# Changing a nanobody against a NifU N-terminal domain protein

The target is the NIF system FeS cluster assembly NifU N-terminal domain-containing protein from Gammaproteobacteria.

Target sequence: MSSRNAVIDRFLTPAHAAADSDIDQWHNESVQQTPGADAWCRLLVQPVCAHSYRARFWAYGPPAVIAAADWLCEQVERDGIEVTARIKPGDVAAALDLAASERHIGILVIDALATAASNLGR

Starting nanobody, numbered sequentially: QVQLVESGGGLVQAGGSLRLSCAASRSDVKLGYAGWYRQAPGKQRELVADIFGKRGINYADSVKGRFTIARDNAKNTAYLQMNSLKPEDTAVYYCNAGSEARGFGGLWGQGTQVTVSS

Folding the sequences together gives this model.
């Protein structure tokens, strides 16, 4: 019960949700979907300076998808893109106390981040 | 522009029933996610029930077994059937919706008051 508050709090007031204007300007978008599900996640990452990034997301799915993407953007902005080598789907689930039925959400957002990070080298 | 229109609230005695509806103003915007939230005075807004896709239905523990969420894709409308209502169910109920094309979108209804008297 109390752990669900972390998901809902982020869902209701996500700090890293993309604005419409962000969507038109982005080059490092990734879109991921889970097999058999309609959910998707776009992670948009922009370098600001050495080891500093601006991260935003857009997503579709139940609240846990939005919360997971928001949490992950926070990690990127705090610790840099190098989090891609360190943070795993299980870390997402643990940070948000996701239910067993929601474990695929960690995979979704981590895959989106890995793709966004790969695109930065281009 | 897309708007969500909520209806079905009102005053009811404990043990009674209400059915809330949430409809999108445009039929070409298919609601893939729909969630009902409620906020009582002095409390934070909380999830009551949501539906995502064909089988993704969740209920708050406090309403499980009493409330049923459903979606009518033909009418592009989400419903919350509330049975065995209790005074602690008194709140403003809000609909939130998203579509595959638009994302979660931040589409919220204006809220509808549900008041359950003892």
């Amino acid at each position: 019960m109390s752990s669900r508050n972390a998901v809902i709090d982020r869902f209701l007031t996500p700090a890293h949700a993309a604005a419409d204007s962000d969507i038109d300007q982005w080059h490092n978008e990734s879109v991921q979907q889970t097999p058999g599900a309609d959910a998707w996640c776009r992670l948009l990452v922009q370098p600001v300076c050495a080891h500093s990034y601006r991260a935003r997301f857009w997503a579709y799915g139940p609240p846990a998808v939005i919360a997971a993407a928001d949490w992950l953007c926070e990690q990127v902005e705090r610790d840099g893109i190098e989090v891609t080598a360190r943070i795993k789907p299980g870390d997402v689930a643990a940070a948000l106390d996701l239910a067993a039925s929601e474990r695929h959400i960690g995979i979704l957002v981590i895959d989106a981040l890995a793709t966004a990070a790969s695109n930065l080298g281009r | 522009q897309v708007q969500l229109v909520e209806s079905g609230g009102g005053l009811v005695q404990a043990g009674g029933s209400l059915r809330l509806s949430c409809a999108a103003s445009r039929s070409d915007v298919k609601l893939g996610y729909a969630g009902w939230y409620r906020q009582a005075p002095g409390k934070q807004r909380e999830l009551v029930a949501d539906i995502f896709g064909k089988r993704g239905i969740n209920y708050a523990d406090s309403v499980k077994g009493r409330f049923t969420i459903a979606r009518d894709n033909a009418k592009n409308t989400a419903y919350l059937q509330m049975n065995s209502l209790k005074p602690e169910d008194t709140a403003v109920y809000y609909c939130n919706a998203g579509s595959e094309a638009r994302g979660f979108g931040g589409l919220w209804g204006q809220g509808t008051q549900v008041t359950v008297s003892s």

All structures and binding effects here are computed predictions, not experimental observations.

## Y33M/S99R/F104D/G105R

This variant ranks far lower than the starting sequence. Originally, Y33 in CDR1 rests on target P62 and P63, while F104 in CDR3 lies against target W58 and I66. The variant has no reliable pose, but placing three charged residues near a largely nonpolar surface is plausibly costly.

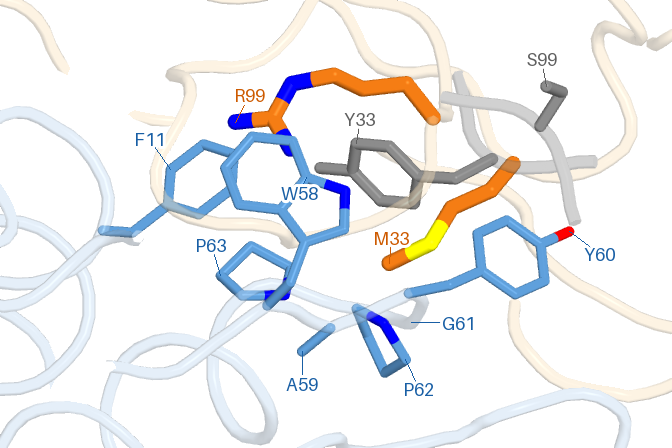
Y33M and S99R are overlaid on the earlier pose near target Y60, P62 and P63, with old side chains gray, new ones orange and target residues blue. Each close-up shows one of several predicted models, with close polar atoms joined by dashes; some don't hold up in repeat predictions, and the text doesn't count them.

## S99T/E100D/R102Y/G103P

Predicted affinity decreases with these CDR3 changes. The new proline meets target W58 and Y60, but positions 100 and 102 disengage, giving up hydrogen bonds to target W40 and W58. The shorter aspartate also lacks glutamate's packing against target Y60, which may contribute to the loss.

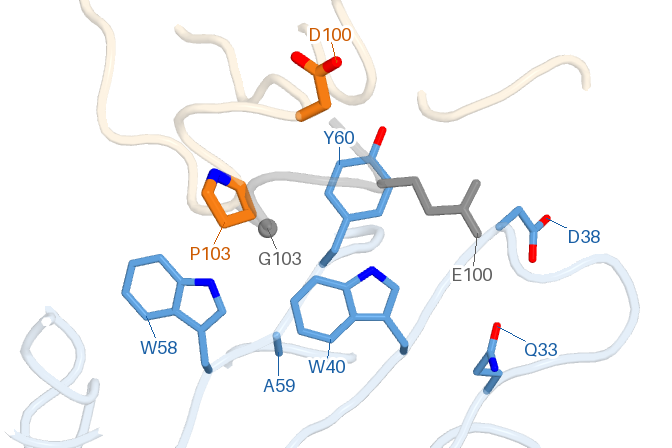
G103P and E100D appear beside target W40, W58 and Y60.

## D50E/F104L

The pair brings a large predicted loss, and no dependable binding geometry emerges. D50 in CDR2 only grazes target P63, whereas the nanobody's F104 sits against target W58 and I66. Leucine may fill that site poorly, though its effect cannot be separated from that of the longer acid.

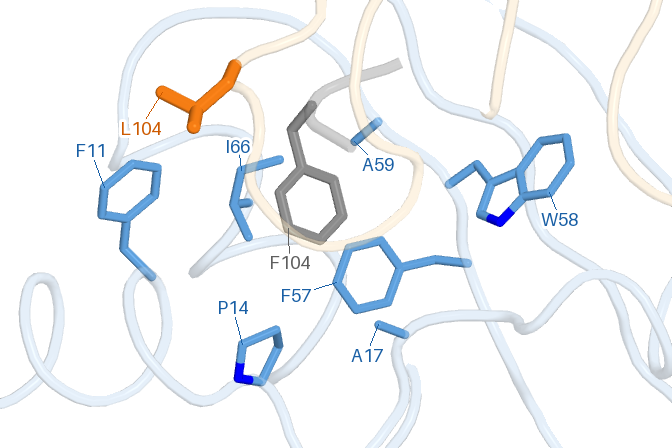
F104L is shown among target F57, W58 and I66.

## F52L/G98N

F52L/G98N ranks far lower. In the parent sequence, the CDR2 ring of F52 covers target D38, A39 and Y60 through P62, and G98 in CDR3 brushes target Y60. Leucine probably covers less of that surface, but the variant's placement is too uncertain to tell.

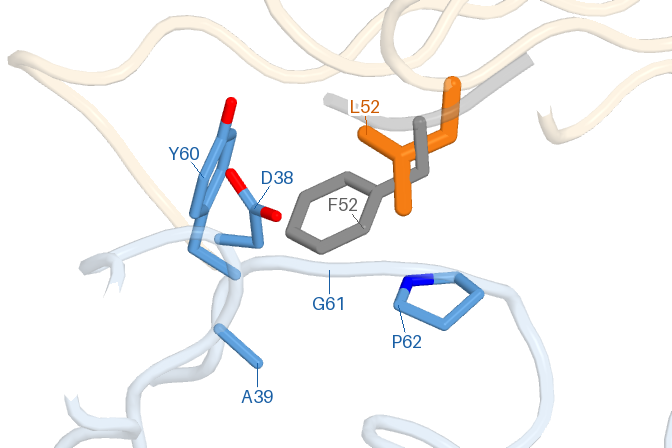
F52L faces target D38, Y60 and P62.

## G32D/Y33W/G103R/G105Y

These changes are predicted to impair binding severely, leaving no convincing pose. Three glycines that lightly touch the target around W58 and Y60 acquire side chains, and the ring facing target P62 and P63 grows. Crowding or backbone strain could be responsible.

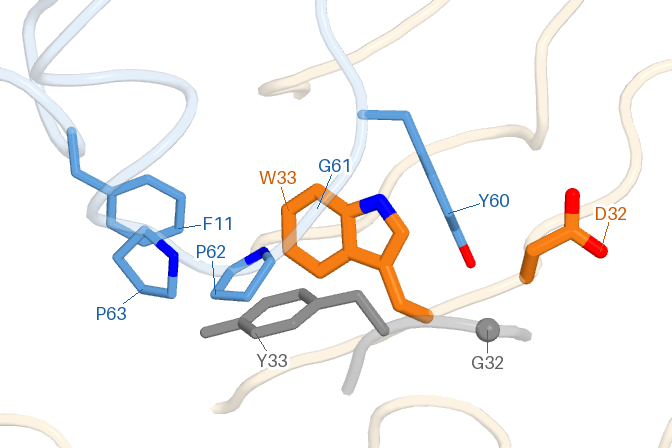
Y33W and G32D are drawn with target Y60, P62 and P63.

## S99T/G103P

S99T/G103P is predicted to improve binding and becomes the parent sequence. T99, like serine, only skims target Y60. P103 turns glycine's glancing contacts into packing against target W58, A59 and Y60, although a few contacts elsewhere disappear. Proline suits aromatic surfaces and may also stiffen CDR3.

The same pair ranks lower when accompanied by E100D/R102Y, so one or both of those changes account for that earlier loss.

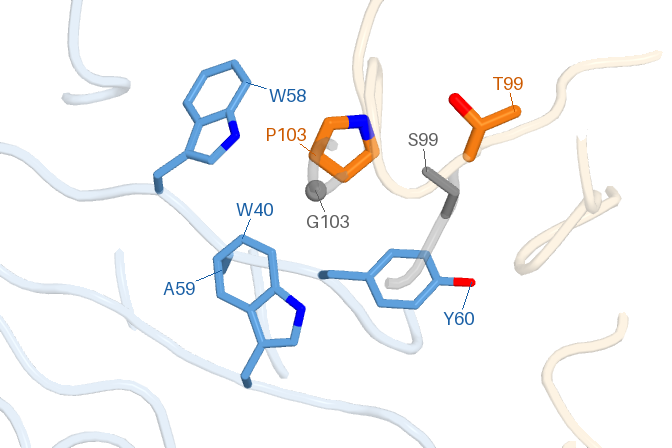
G103P and S99T lie alongside target W58, A59 and Y60.

## G56S/G106H

The predicted effect is negative. Neither glycine has a lasting target contact. In CDR2, S56 now reaches target P62, while H106 in CDR3 finds no stable partner. These contacts do not explain the decline.

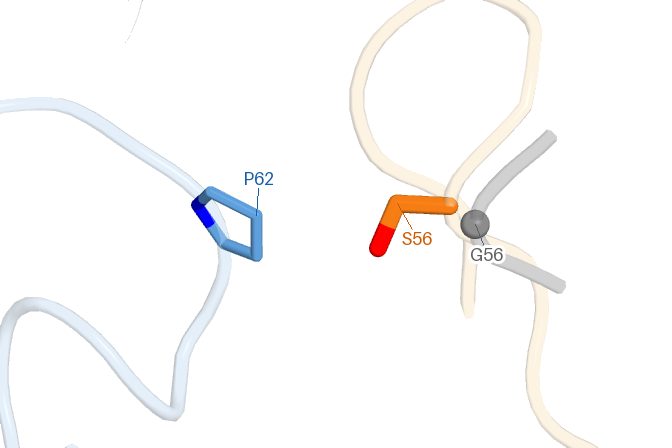
G56S is shown next to target P62.

## F104M/G106H

Predicted affinity decreases sharply. The parent's F104 occupies a hydrophobic site formed by target F11, P14, A17, F57, W58 and I66. Methionine adds packing on target A59 but leaves F11 and P14, while the nanobody's H106 picks up target F11. The flexible chain may leave the site underfilled in this setting.

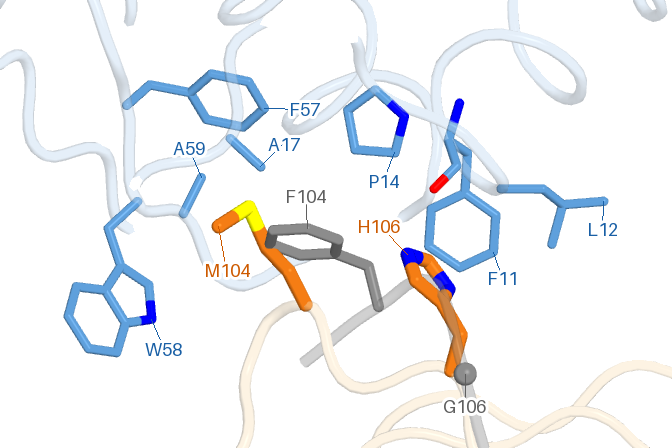
F104M and G106H appear with target F11, P14 and W58.

## Y33Q/A101G

This variant ranks far lower and cannot be placed reliably. Glutamine removes the CDR1 ring that contacts target F11 and P63, and glycine replaces a CDR3 alanine that hardly meets target W58. Lost aromatic packing and a looser loop are both possible causes.

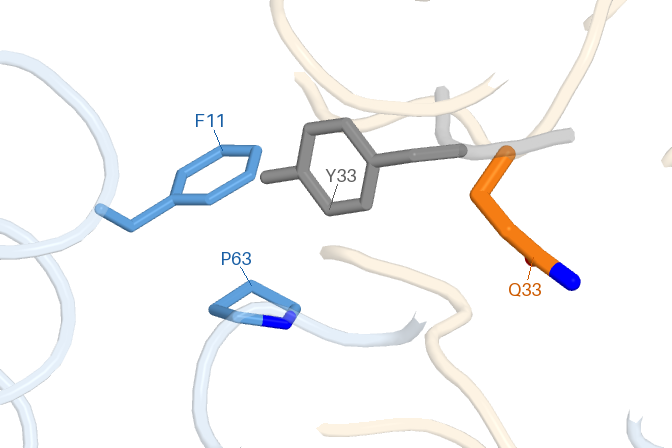
Y33Q is overlaid on the earlier pose beside target F11 and P63.

## G56S/G98M/F104M/G106H

This combination gives a predicted gain, and all four changes enter the parent sequence. The pose shifts. M98 reaches target F11, Y60 and I66, where glycine had no persistent contact. M104 lies along target F57, W58 and A59, and H106 packs against target F11 and L12 while hydrogen bonding to the F11 backbone. S56 just brushes target P62, and the unchanged R102 gains a salt bridge to target D20.

The other three changes have already ranked lower in pairs. M98 may complement them by covering target F11 and I66, which position 104 vacates here, but no variant tests G98M alone.

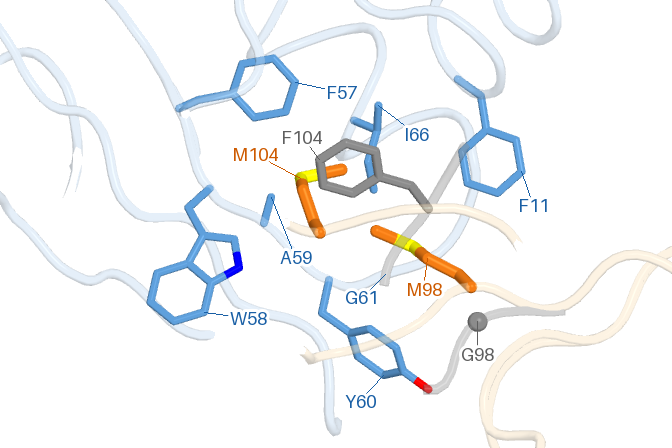
F104M and G98M are shown near target F11, W58 and I66, with the old binder overlaid on the new pose.

## N96V/M104F

A large predicted loss follows these CDR3 changes. V96 loses asparagine's faint contact with target F11 and L12. The restored phenylalanine meets target P14, A17 and I66 instead of the F57 to A59 strand. With M98 nearby, the rigid ring may no longer fit as it once did.

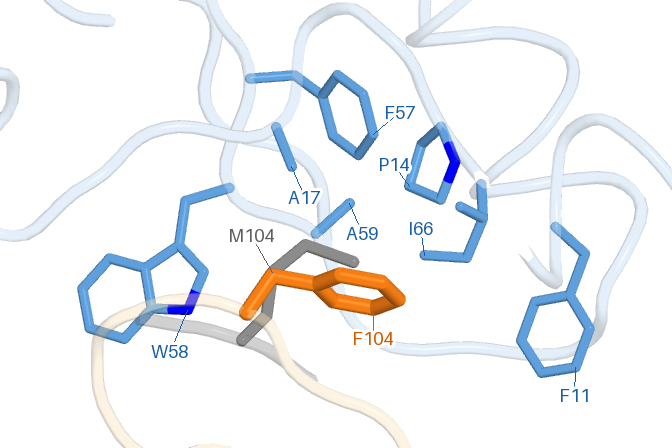
M104F sits among target P14, A17, F57 and I66.

## F52T/E100S

The predicted effect is strongly negative. Of the broad target patch under F52, threonine retains only P62. S100 loses glutamate's hydrogen bond to target W40 and most of its contact with Y60. Reduced packing seems to outweigh a new salt bridge between the nanobody's D50 and target R4.

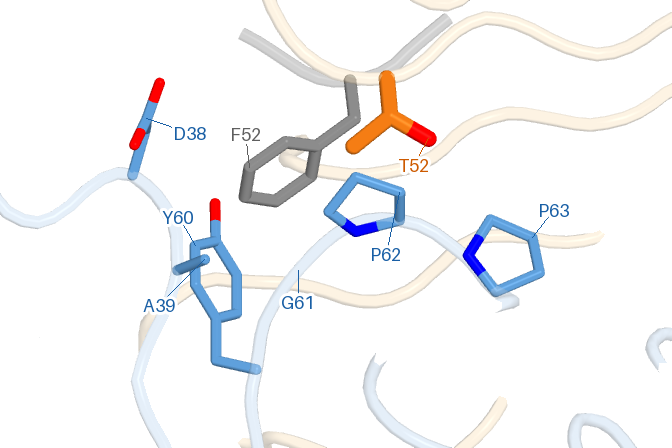
F52T is drawn against target D38, Y60 and P62.

## Y33I/M98W

Y33I/M98W ranks far lower, with no trustworthy pose. Both original residues touch target F11, with Y33 also reaching target P63 and M98 reaching target Y60 and I66. Branched isoleucine may replace a flat ring poorly, and tryptophan may be too bulky for methionine's space.

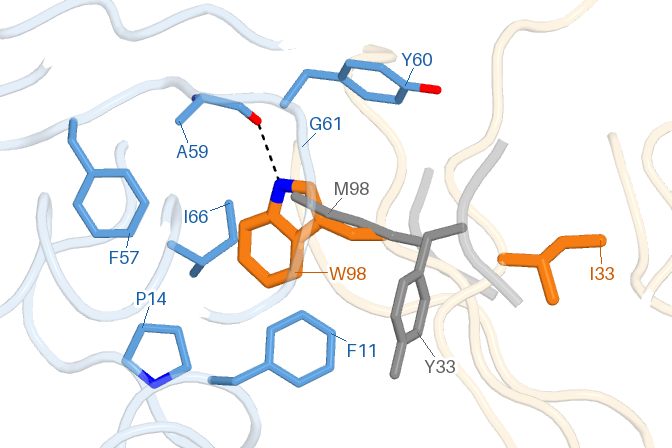
M98W and Y33I appear near target F11, Y60 and I66.

## G32E/Y33V

Predicted affinity decreases steeply with this CDR1 pair. G32's backbone hydrogen bond to target Y60 gives way to a glutamate near target D38, where repulsion is likely. In the shifted pose, V33 contacts target Y60 and G61 instead of F11 and P63, and the nanobody's M98 also loses target F11.

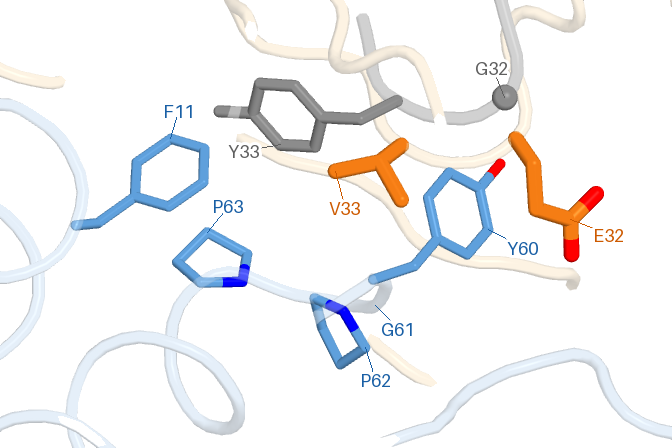
Y33V and G32E are shown with target F11, Y60 and P63.

## F52R/R102P

These changes are predicted to impair binding greatly. They remove the ring covering target Y60 through P62, along with R102's salt bridges to target D20 and D24. Arginine may be a poor substitute for that ring, but without a credible pose the cause stays open.

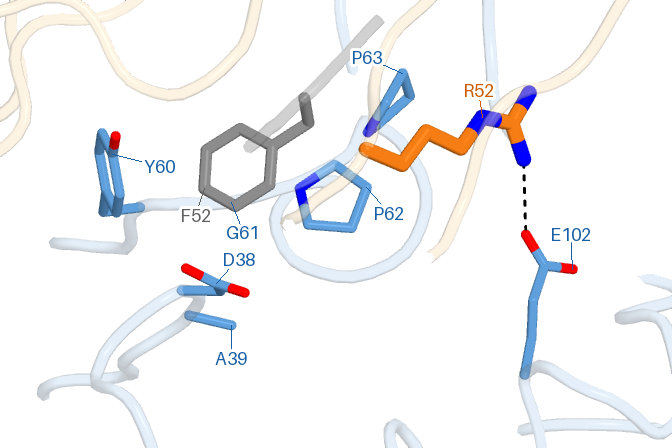
F52R faces target D38, Y60 and P62.

## M98V/E100Y/M104F/H106K

This CDR3 variant ranks far lower, and its pose is unresolved. It replaces both methionines at the hydrophobic center, plus the residues that hydrogen bond to target W40 and the F11 backbone. Valine may lack methionine's reach, though no single change can be blamed.

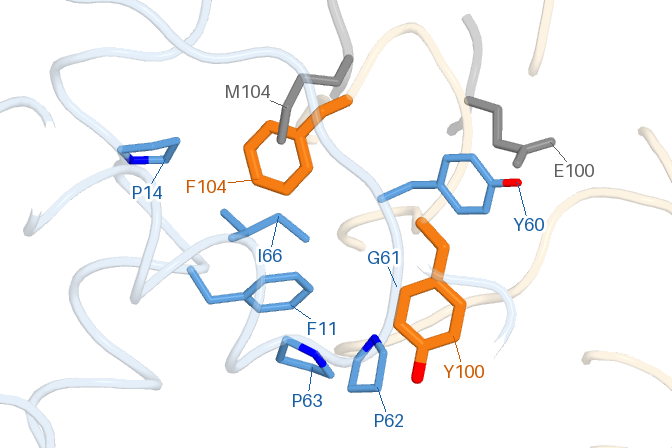
M104F and E100Y are drawn with target F11, Y60 and I66.

## G32N/F52M

The result is a predicted loss. N32 still hydrogen bonds to target Y60, as the glycine backbone did. M52 holds target Y60 through P62 but lets go of D38 and A39. Elsewhere, R102 loses its salt bridge to target D24 and M104 its packing on target A59, so the cost may be spread out.

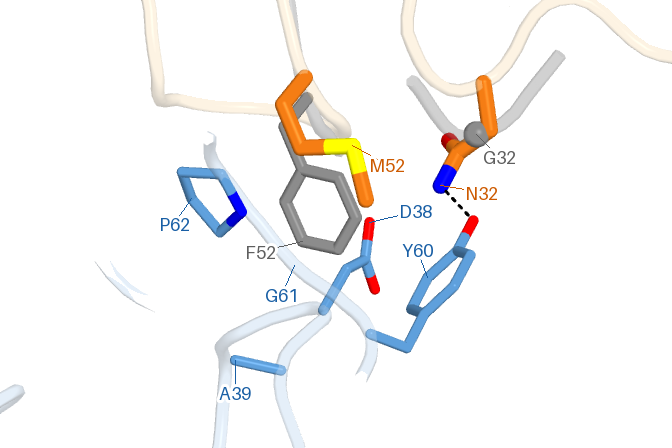
F52M and G32N lie near target D38, A39 and Y60.

## E100P/R102E

Predicted affinity increases, and E100P/R102E is carried forward. P100 keeps the packing against target Y60 but drops the hydrogen bond to W40. The nanobody's E102 makes no lasting contact, giving up salt bridges to target D20 and D24.

Meanwhile, P103 gains target W40, and M104 gains target P14 and A17. A second proline may shape CDR3 for nonpolar packing that outweighs the lost polar contacts, though neither change is tested alone.

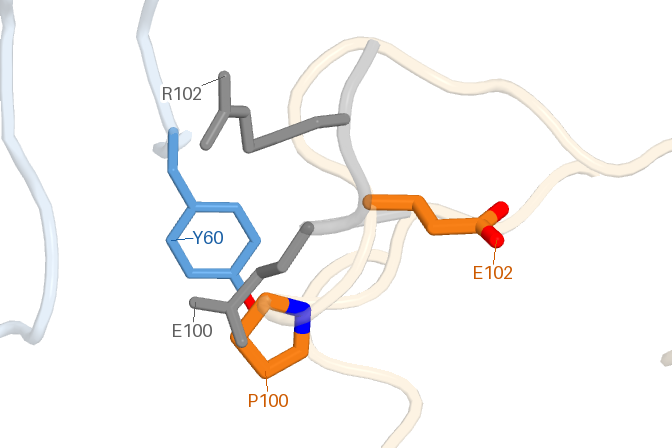
R102E and E100P appear with target Y60, with the old binder overlaid on the new pose.

## Y33W/S56D/N58V/T99D

The predicted effect is large and negative. W33 keeps tyrosine's contacts and spreads onto target G61 and P62, while the nanobody's F52 loses target Y60 and G61, suggesting competition for space. In CDR2, D56 moves from target P62 to S101, and V58 settles against target R4. D99 still only grazes target Y60. The nanobody's D50 pairs with target R4 but also approaches the like-charged target E102.

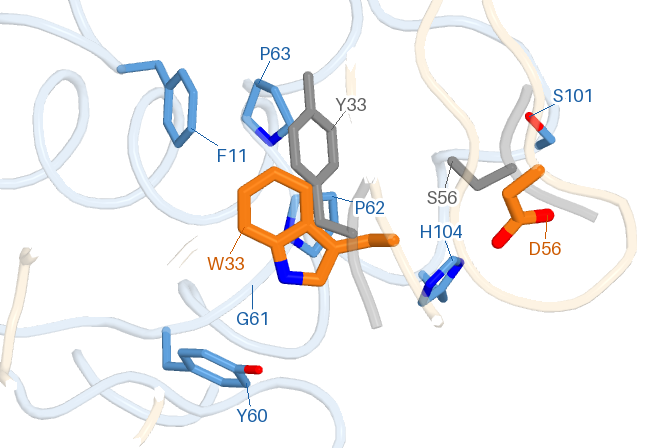
Y33W and S56D are shown near target G61, P62 and S101, with the old binder overlaid on the new pose.

## The resulting sequence and what the target wants

The best design carries G56S/G98M/S99T/E100P/R102E/G103P/F104M/G106H. It ranks far higher than the start, and its interface is predicted with confidence.

Final nanobody: QVQLVESGGGLVQAGGSLRLSCAASRSDVKLGYAGWYRQAPGKQRELVADIFGKRSINYADSVKGRFTIARDNAKNTAYLQMNSLKPEDTAVYYCNAMTPAEPMGHLWGQGTQVTVSS

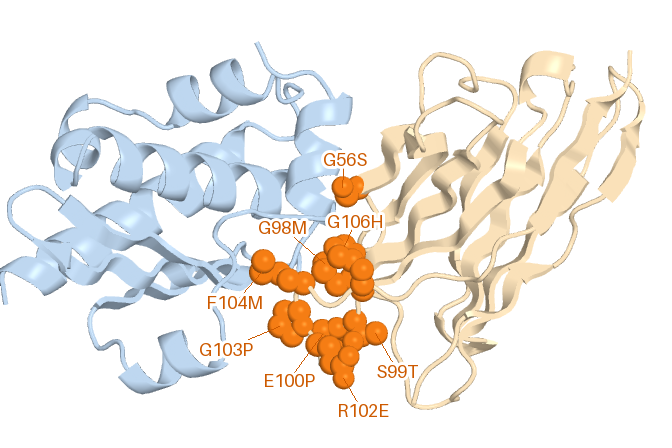
The final complex shows the target in pale blue and the nanobody in pale orange, with changed side chains as orange spheres.

The predictions favor a mostly nonpolar CDR3. Flexible methionines at 98 and 104 together cover the site around target F11, W58 and I66. Prolines at 100 and 103 lie against the target's aromatic patch of W40, W58 and Y60, and histidine at 106 hydrogen bonds to the target's F11 backbone. Salt bridges from position 102 appear dispensable.

Outside CDR3, they favor keeping tyrosine at 33 against target F11 and P63, phenylalanine at 52 over target Y60 through P62, and glycine at 32. Framework residues Y37, L47 and W108 supply hydrophobic cover for target I8 and L12.

Variants that resize the rings at 33 or 52, put an acid at 32, or introduce M104 without M98 all rank lower. Because every change comes with others, these preferences are best read as favoring combinations of side chains that fit together.